# A minibinder for an Arthrodermataceae PH domain-containing protein

Our target was a PH domain-containing protein from Arthrodermataceae.

Target sequence: MFRLSPAKPSSSGTNPKAPPTSAEYDNGLRVEAKNVYMVISSTGLPRQYHWGVLIASNELGGVIFHQTLNGTIWRYTVEFEDITRSTELLVVLKLGEVPDITTEWMDAIKQCVQATEVPGDEFTCRTWALAAVYELANCGFIGMEPSWEIMKKIEDEANDIAMDALFSNQKLVVDSRQCTL

Starting binder sequence: QNLFEILLNHLEWLLEELEDDPESRAEIERLIRELREVEREKERIDRENARGEIPSEEEYERRINEVRRKLRELIKQIAGLEEKAEERRRAAQ

Structure prediction before any mutation:
């Protein structure tokens, strides 16, 4: 769905229409370096989205941490994402800010996120992404309290905002009510 | 895609999953009708806004928020039907 690529151009996806194939497509969304976001994209199914955690490198994107579905198997994927090229992106929800995004900081963050464990029996891109945010908080990389109650609030907030994005046919950049500096 | 297209497609799927339950079938058919009415209302409000026929941004937001509220109520009812379909699927296994 999302793809880290130095090659510009093409991507596949859907929309009200098929996405533009032009290299100059720009959905107009912007992020801020060092911010941590939950990124929510449409799957074409009601109340079912693709979830990922983005740590922005610049105003156009950054490193996304997510579980991607390869056949029937979830695969942990870490890649650069230019979020401006996505036609399926619905919501960029700010959760906080990391101390820095130098190579050394990102390596430490990657090690933290790699240790993410999903509680309970349901493993999906959503439950994993929420667990990854919990782990970032637990490691101390974002100022948020590591709390499953807070993760549930983020989940509910993100679902509501994703529905609003679909309803308005707009892509949304929003600060989470759970965001701390 | 379009939220209304997504929801309507899902209701058609639920109609098939619950086809042998007359009460669920009637409820799904009602939800389809109401969802299309909500869609038409949104389209009307957006057309009026594009024509400059709504006196203010605040009035546009008020009207669109009422449509959102109606849609949220329909989505809750759809979720109830999803639960019923899931229970029947489990019981059949």
């Amino acid at each position: 769905m999302f793809r880290l690529s130095p090659a510009k151009p093409s991507s596949s996806g859907t929309n009200p229409k098929a996405p533009p194939t032009s290299a100059e497509y720009d959905n107009g969304l912007r992020v801020e370096a060092k911010n941590v976001y939950m990124v929510i994209s449409s799957t074409g199914l009601p109340r079912q989205y693709h979830w990922g955690v983005l740590i922005a490198s610049n105003e156009l994107g950054g490193v996304i941490f997510h579980q991607t579905l390869n056949g029937t198997i979830w695969r942990y994927t870490v890649e650069f994402e230019d979020i401006t090229r996505s036609t399926e992106l619905l919501v960029v929800l700010k959760l906080g800010e990391v101390p820095d995004i130098t190579t050394e900081w990102m390596d430490a963050i990657k090690q933290c996120v790699q240790a993410t464990e999903v509680p309970g029996d349901e493993f999906t891109c959503r439950t994993w992404a929420l667990a990854a945010v919990y782990e970032l908080a637990n490691c101390g990389f974002i100022g948020m309290e590591p709390s499953w109650e807070i993760m549930k609030k983020i989940e509910d907030e993100a679902n509501d905002i994703a529905m609003d994005a679909l309803f308005s046919n707009q892509k949304l950049v929003v600060d989470s009510r759970q965001c701390t500096l | 895609q379009n939220l209304f297209e997504i929801l309507l497609n899902h209701l058609e799927w639920l109609l098939e999953e619950l086809e042998d339950d007359p009460e669920s079938r009637a409820e799904i058919e009602r939800l389809i009708r109401e969802l299309r009415e909500v869609e038409r209302e949104k389209e009307r409000i957006d057309r009026e806004n594009a024509r400059g026929e709504i006196p203010s941004e605040e009035e546009y937001e008020r009207r669109i928020n009422e449509v959102r509220r109606k849609l949220r109520e329909l989505i809750k009812q759809i979720a109830g039907l999803e639960e019923k379909a899931e229970e029947r699927r489990r019981a059949a296994q």

Nothing here was measured experimentally; the structures and binding effects are all computational predictions.

## K42I + I64L

We began with K42I + I64L. The binder's K42, on helix 2, and I64, on helix 3, both rested against target F167, and K42 also hydrogen-bonded to its backbone. When we introduced the pair, what we saw was far looser predicted binding, so we kept the starting design.

The variant could not be placed reliably on the target. An isoleucine side chain cannot supply lysine's hydrogen bond, a plausible cost, although this variant did not separate the two replacements.

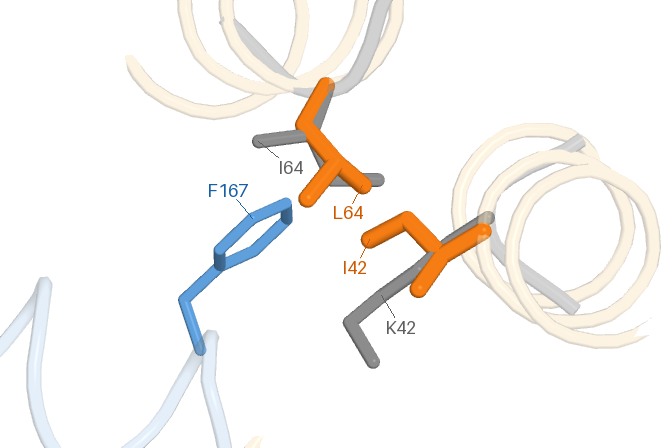
K42I + I64L laid onto the earlier pose near target F167, with old side chains gray, new ones orange and target residues blue. In every panel, a dashed line is a polar contact in that particular model; a bond that most other predictions lack is treated as absent in the text.

## Q1F + L3Y

Next came Q1F + L3Y. Q1, at the binder's tip, only grazed target L166, while L3, on helix 1, lay against L166 and F167. Once these were introduced, the design became a weaker predicted binder, and we set them aside.

No dependable binding arrangement emerged. Tyrosine may have been too bulky for leucine's place, but Q1F could also have contributed.

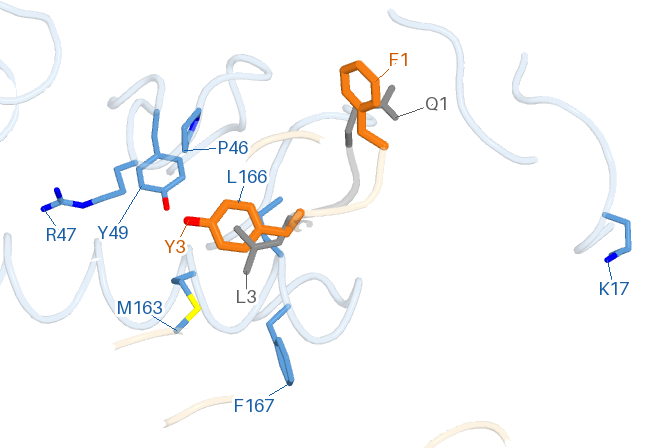
Q1F + L3Y, with target residues including P46, M163, L166 and F167.

## I78D

I78D put an acid on helix 3, where the isoleucine had no lasting contact with the target. Against the running best, the predicted advantage went to the variant by a wide margin, and we carried it forward.

D78 formed a salt bridge with R47, in a target loop, and the binder's I75 and A79 also gained contacts with that arginine. A negative charge beside it probably helped anchor this part of the helix.

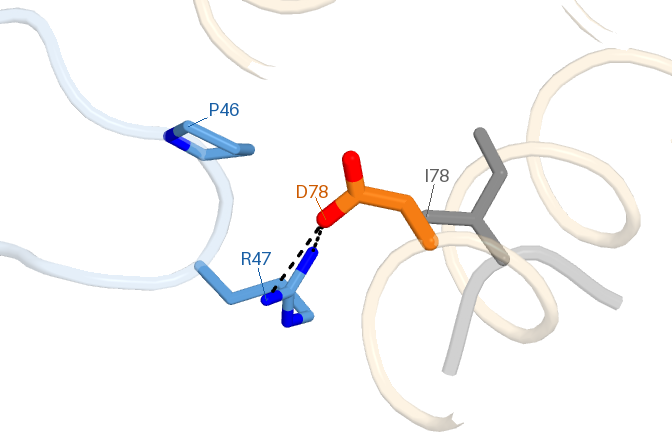
I78D beside target P46 and R47.

## R68K

R68K exchanged one positive residue for another on helix 3, where the arginine formed a salt bridge with target D164 and leaned on F167. The replacement seemed to enhance predicted affinity, and it joined the running best.

Lysine kept both interactions, so the contacts alone did not explain the gain. Its slimmer end may simply have fitted better.

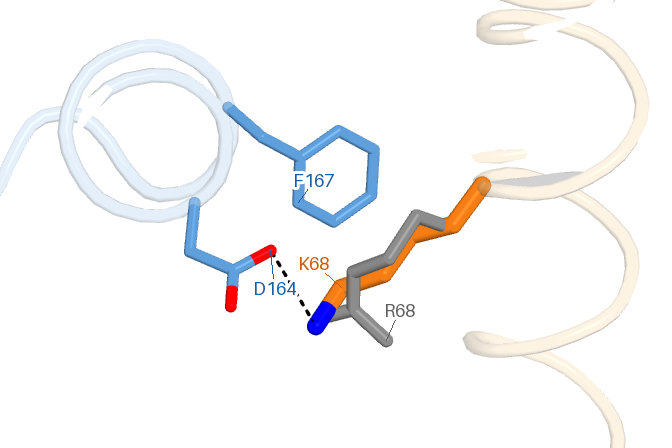
R68K near target D164 and F167, with the old binder laid onto the new pose.

## K68T

K68T then shortened that same side chain, the one touching target D164 and F167. When we introduced it, we saw much looser predicted binding, and lysine stayed.

Threonine lost the salt bridge and only brushed target M163 and F167. The position apparently needed the reach and positive charge that lysine and arginine share.

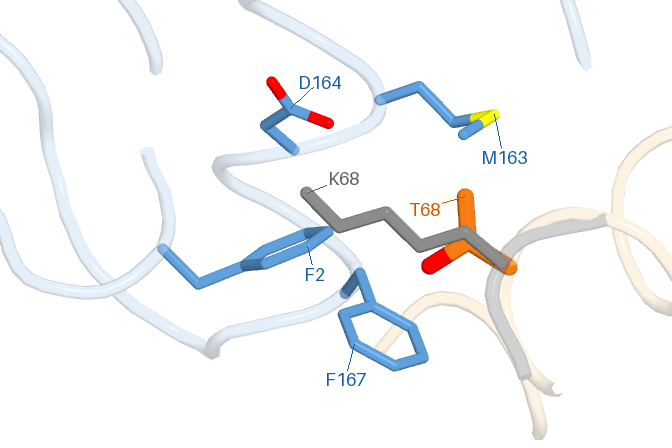
K68T with target F2, M163, D164 and F167.

## W13R

On helix 1, W13R replaced a tryptophan that lay against target K8. With arginine in place, the design became a weaker binder in the prediction, so we retained W13.

R13 made only glancing contact with target L45, and the binder's E82 lost its salt bridge to target R47. Trading a broad ring for a positive charge near a lysine may have unsettled the fit.

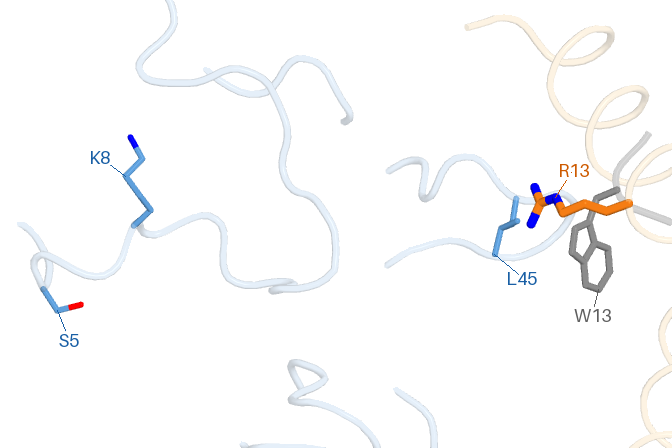
W13R with target S5, K8 and L45.

## L3F

L3F changed a leucine that now nestled against target M163, L166 and F167 and shared a backbone hydrogen bond with L166. In this comparison, the predicted advantage lay with the running best, which we kept.

Phenylalanine held on to only the packing against L166. Both side chains are hydrophobic, so shape was the likely issue: a rigid ring may not settle where a branched leucine can.

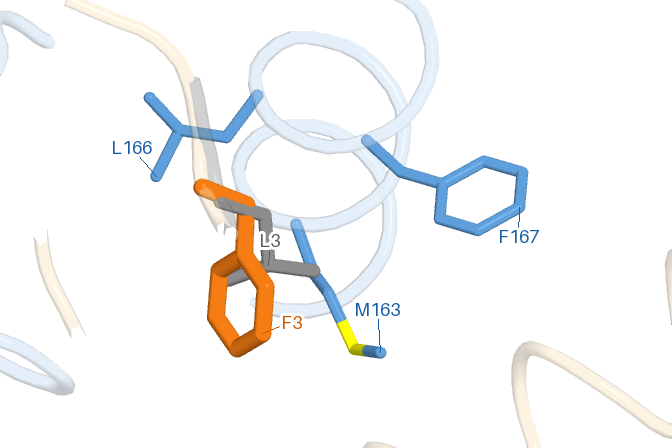
L3F against target M163, L166 and F167.

## E16G

E16G removed a helix 1 side chain that had no consistent partner on the target. It seemed to leave predicted affinity intact and was not carried forward.

Glycine found no partner either. It often destabilizes helices, but no such cost was evident in the modelled binding.

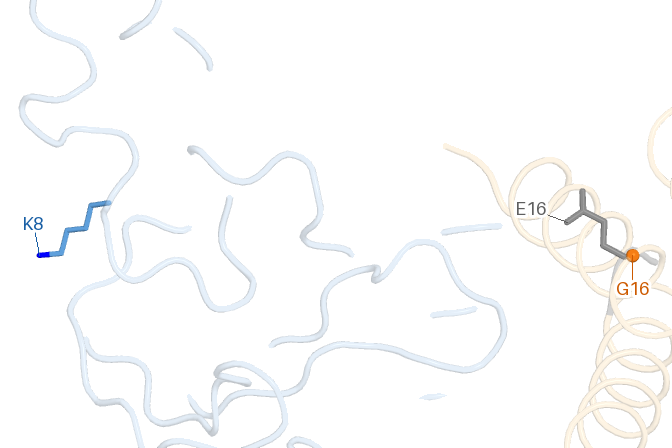
E16G with target K8.

## E86D

E86D shortened an acid late in helix 3, again one without stable target contact. When we introduced it, predicted binding held steady, and the running best stood.

Aspartate also stayed out of the interface, which probably explained why length mattered so little.

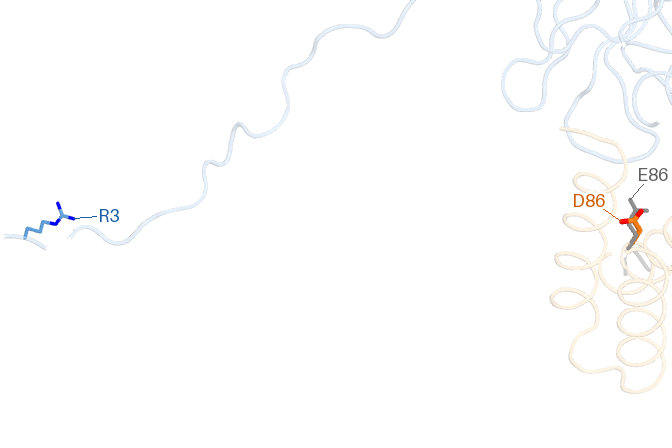
E86D with target R3.

## H10M

With H10M we returned to helix 1, where histidine sat against target P46. Once methionine was introduced, the design became a far weaker predicted binder, and we kept histidine.

The variant had no trustworthy pose to inspect. One reading is that the flat histidine ring gave the proline a surface that a flexible chain could not.

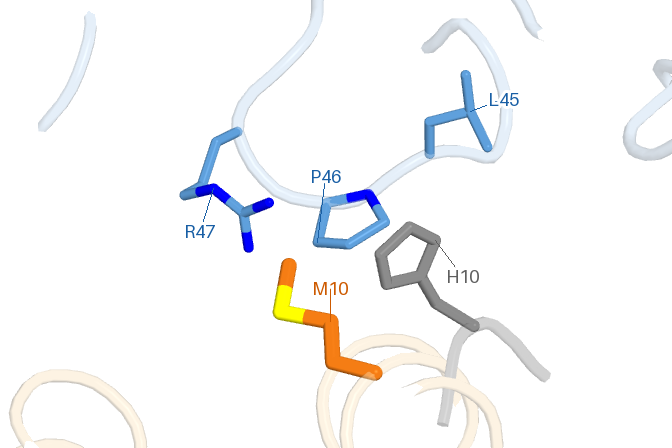
H10M laid onto the earlier pose, near target L45, P46 and R47.

## L3F + D78P

L3F + D78P altered both the leucine touching target M163, L166 and F167 and the aspartate paired with target R47. Here the running best had a large predicted advantage, and neither replacement was kept.

F3 retained M163 and L166 but lost F167. P78 made no lasting contact, and binder A79 left R47, although binder I75 picked up target P46. Proline removed the charge and may have distorted helix 3, probably adding to the cost of L3F alone.

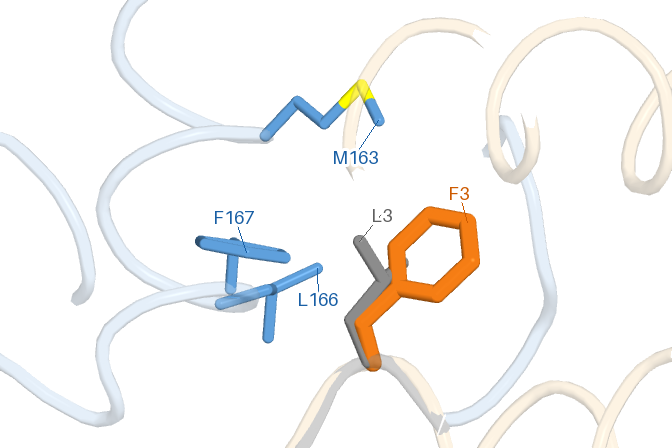
The L3F replacement of this pair, with target M163, L166 and F167.

## I75D

I75D placed a charge on helix 3 where isoleucine had pressed against target R47 and M163. It seemed to enhance computed affinity, and the variant became the running best.

D75 preserved both contacts and added a salt bridge and a backbone hydrogen bond to R47. An arginine can engage several partners at once, and this one apparently had room for another acid near D78.

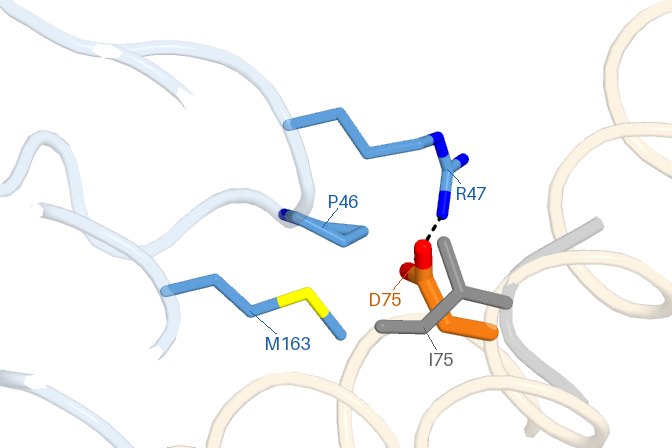
I75D among target P46, R47 and M163.

## I64L

We then saw I64L by itself, at the isoleucine adjoining target F167. Once it was introduced, the design was predicted to be neither a tighter nor a weaker binder, so I64 remained.

Leucine made the same contact. That pointed toward K42I as the trouble in the earlier pair, though the surrounding design had since changed.

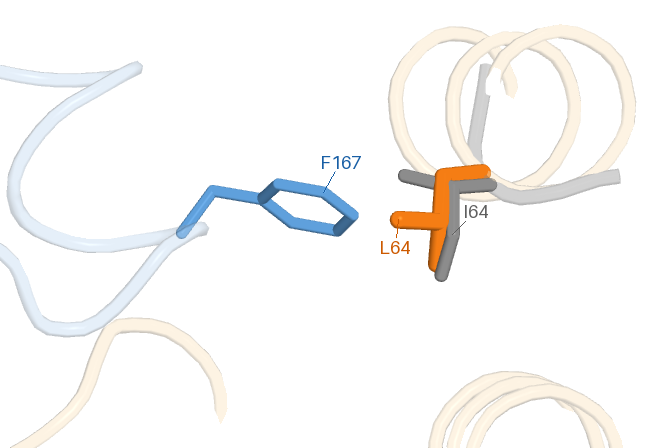
I64L beside target F167.

## L71A + R72Y

L71A + R72Y changed two neighbors on helix 3. L71 touched target F167, while R72 lay against M163 and formed salt bridges with D160 and D164. Against the running best, the predicted advantage went to the variant, and we carried both replacements forward.

A71 still reached F167. Y72 stayed against M163 and hydrogen-bonded to D164 and to the backbones of M163 and D164, while binder N2 gained contact with target N169. The smaller alanine may have let the helix settle differently, but neither replacement could be credited alone.

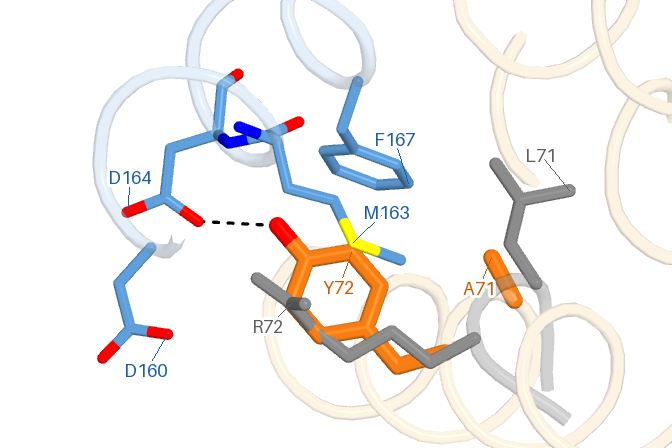
L71A + R72Y with target D160, M163, D164 and F167.

## Y72R + E86R

Y72R + E86R restored arginine where tyrosine engaged target M163 and D164, and reversed the charge of the binder's unengaged E86. When we introduced both, we saw about the same predicted binding and adopted neither.

R72 regained its salt bridges with target D160 and D164 and still touched M163. Binder K68 added packing against D164, while R86 found no partner. Position 72 thus appeared to accept either residue, hinting that L71A had mattered in the previous gain.

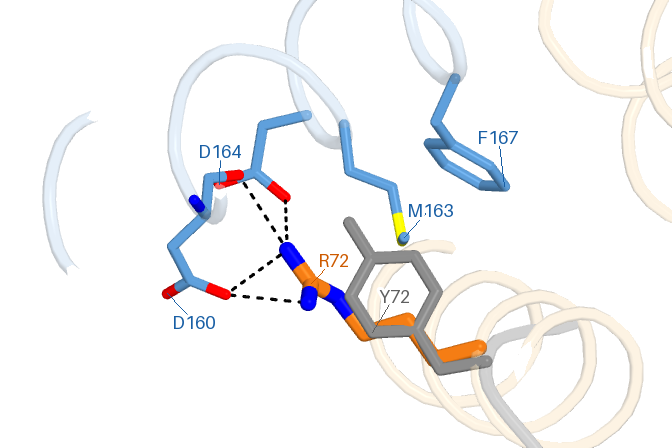
The Y72R replacement, with target D160, M163, D164 and F167.

## I64L alongside A71 and Y72

I64L came up again, now with A71 and Y72 present and the isoleucine still against target F167. With leucine in place, the design became neither tighter nor weaker in predicted binding, and I64 stayed.

This time leucine only skimmed F167, suggesting that close contact from this position contributed little.

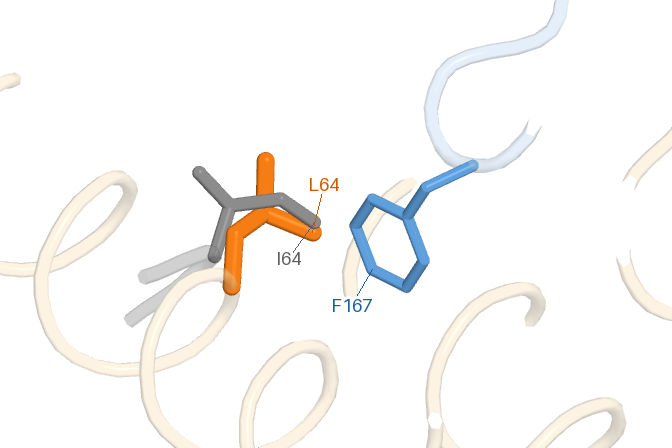
I64L and target F167.

## A79Q

A79Q lengthened a helix 3 side chain that rested on target R47. Against the running best, predicted binding was a tie, and we kept alanine.

Glutamine also rested on R47, its amide apparently adding nothing useful.

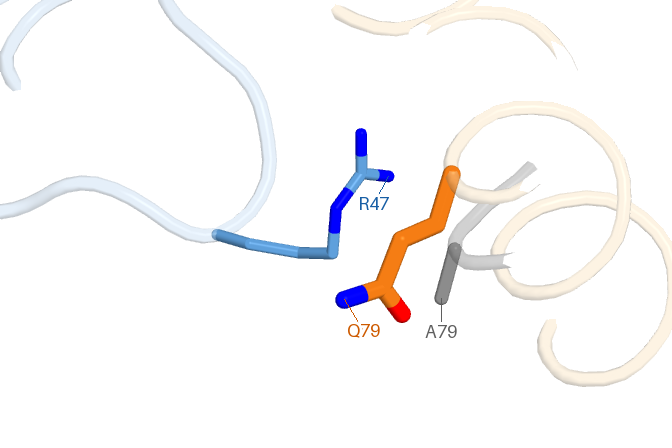
A79Q beside target R47.

## Q1I

Q1I put a hydrophobic residue at the binder's tip, where glutamine had fleeting contact with target G44 and L166. It seemed to leave predicted affinity intact and was not retained.

Isoleucine merely grazed target S42, L166 and N169, probably too lightly to matter.

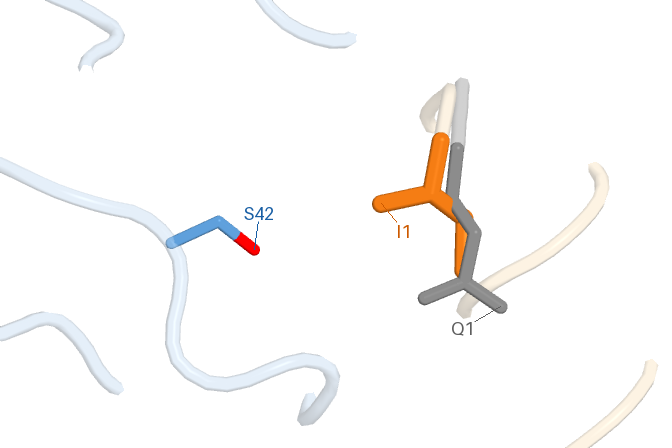
Q1I near target S42, with the old binder laid onto the new pose.

## R68K + L71A + R72Y + I75D + I78D

The best design overall carried these five replacements, all on helix 3, and was predicted to bind far better than the start, with a confidently modelled interface.

Its sequence: QNLFEILLNHLEWLLEELEDDPESRAEIERLIRELREVEREKERIDRENARGEIPSEEEYERRINEVKRKAYELDKQDAGLEEKAEERRRAAQ

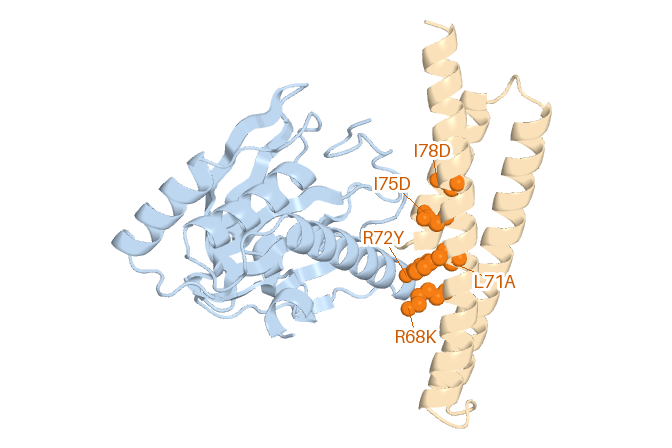
The whole final complex, with the target pale blue, the binder pale orange and side chains that differ from the start as orange spheres.

So what did this target want from a binder? The predictions favored acids around target R47, with aspartates at binder positions 75 and 78 joining E82. At target D164 they favored a long, positive side chain at position 68, lysine over arginine. Position 72 appeared to accept tyrosine or arginine, each able to lie against M163 while making polar contacts.

Over the target's hydrophobic M163, L166 and F167, the predictions favored leucine at position 3. The binder's F4, K42, I64, V67 and A71 completed the surroundings of F167, with a small residue sufficing at 71 and leucine tolerated at 64. Target P46 was covered by binder I6, L7 and H10.

The predictions argued against phenylalanine at 3, methionine at 10, arginine at 13 and threonine at 68. Tyrosine at 3, isoleucine at 42 and proline at 78 were also suspect, though seen only in pairs. Single replacements at 1, 16, 79 and 86 made little predicted difference.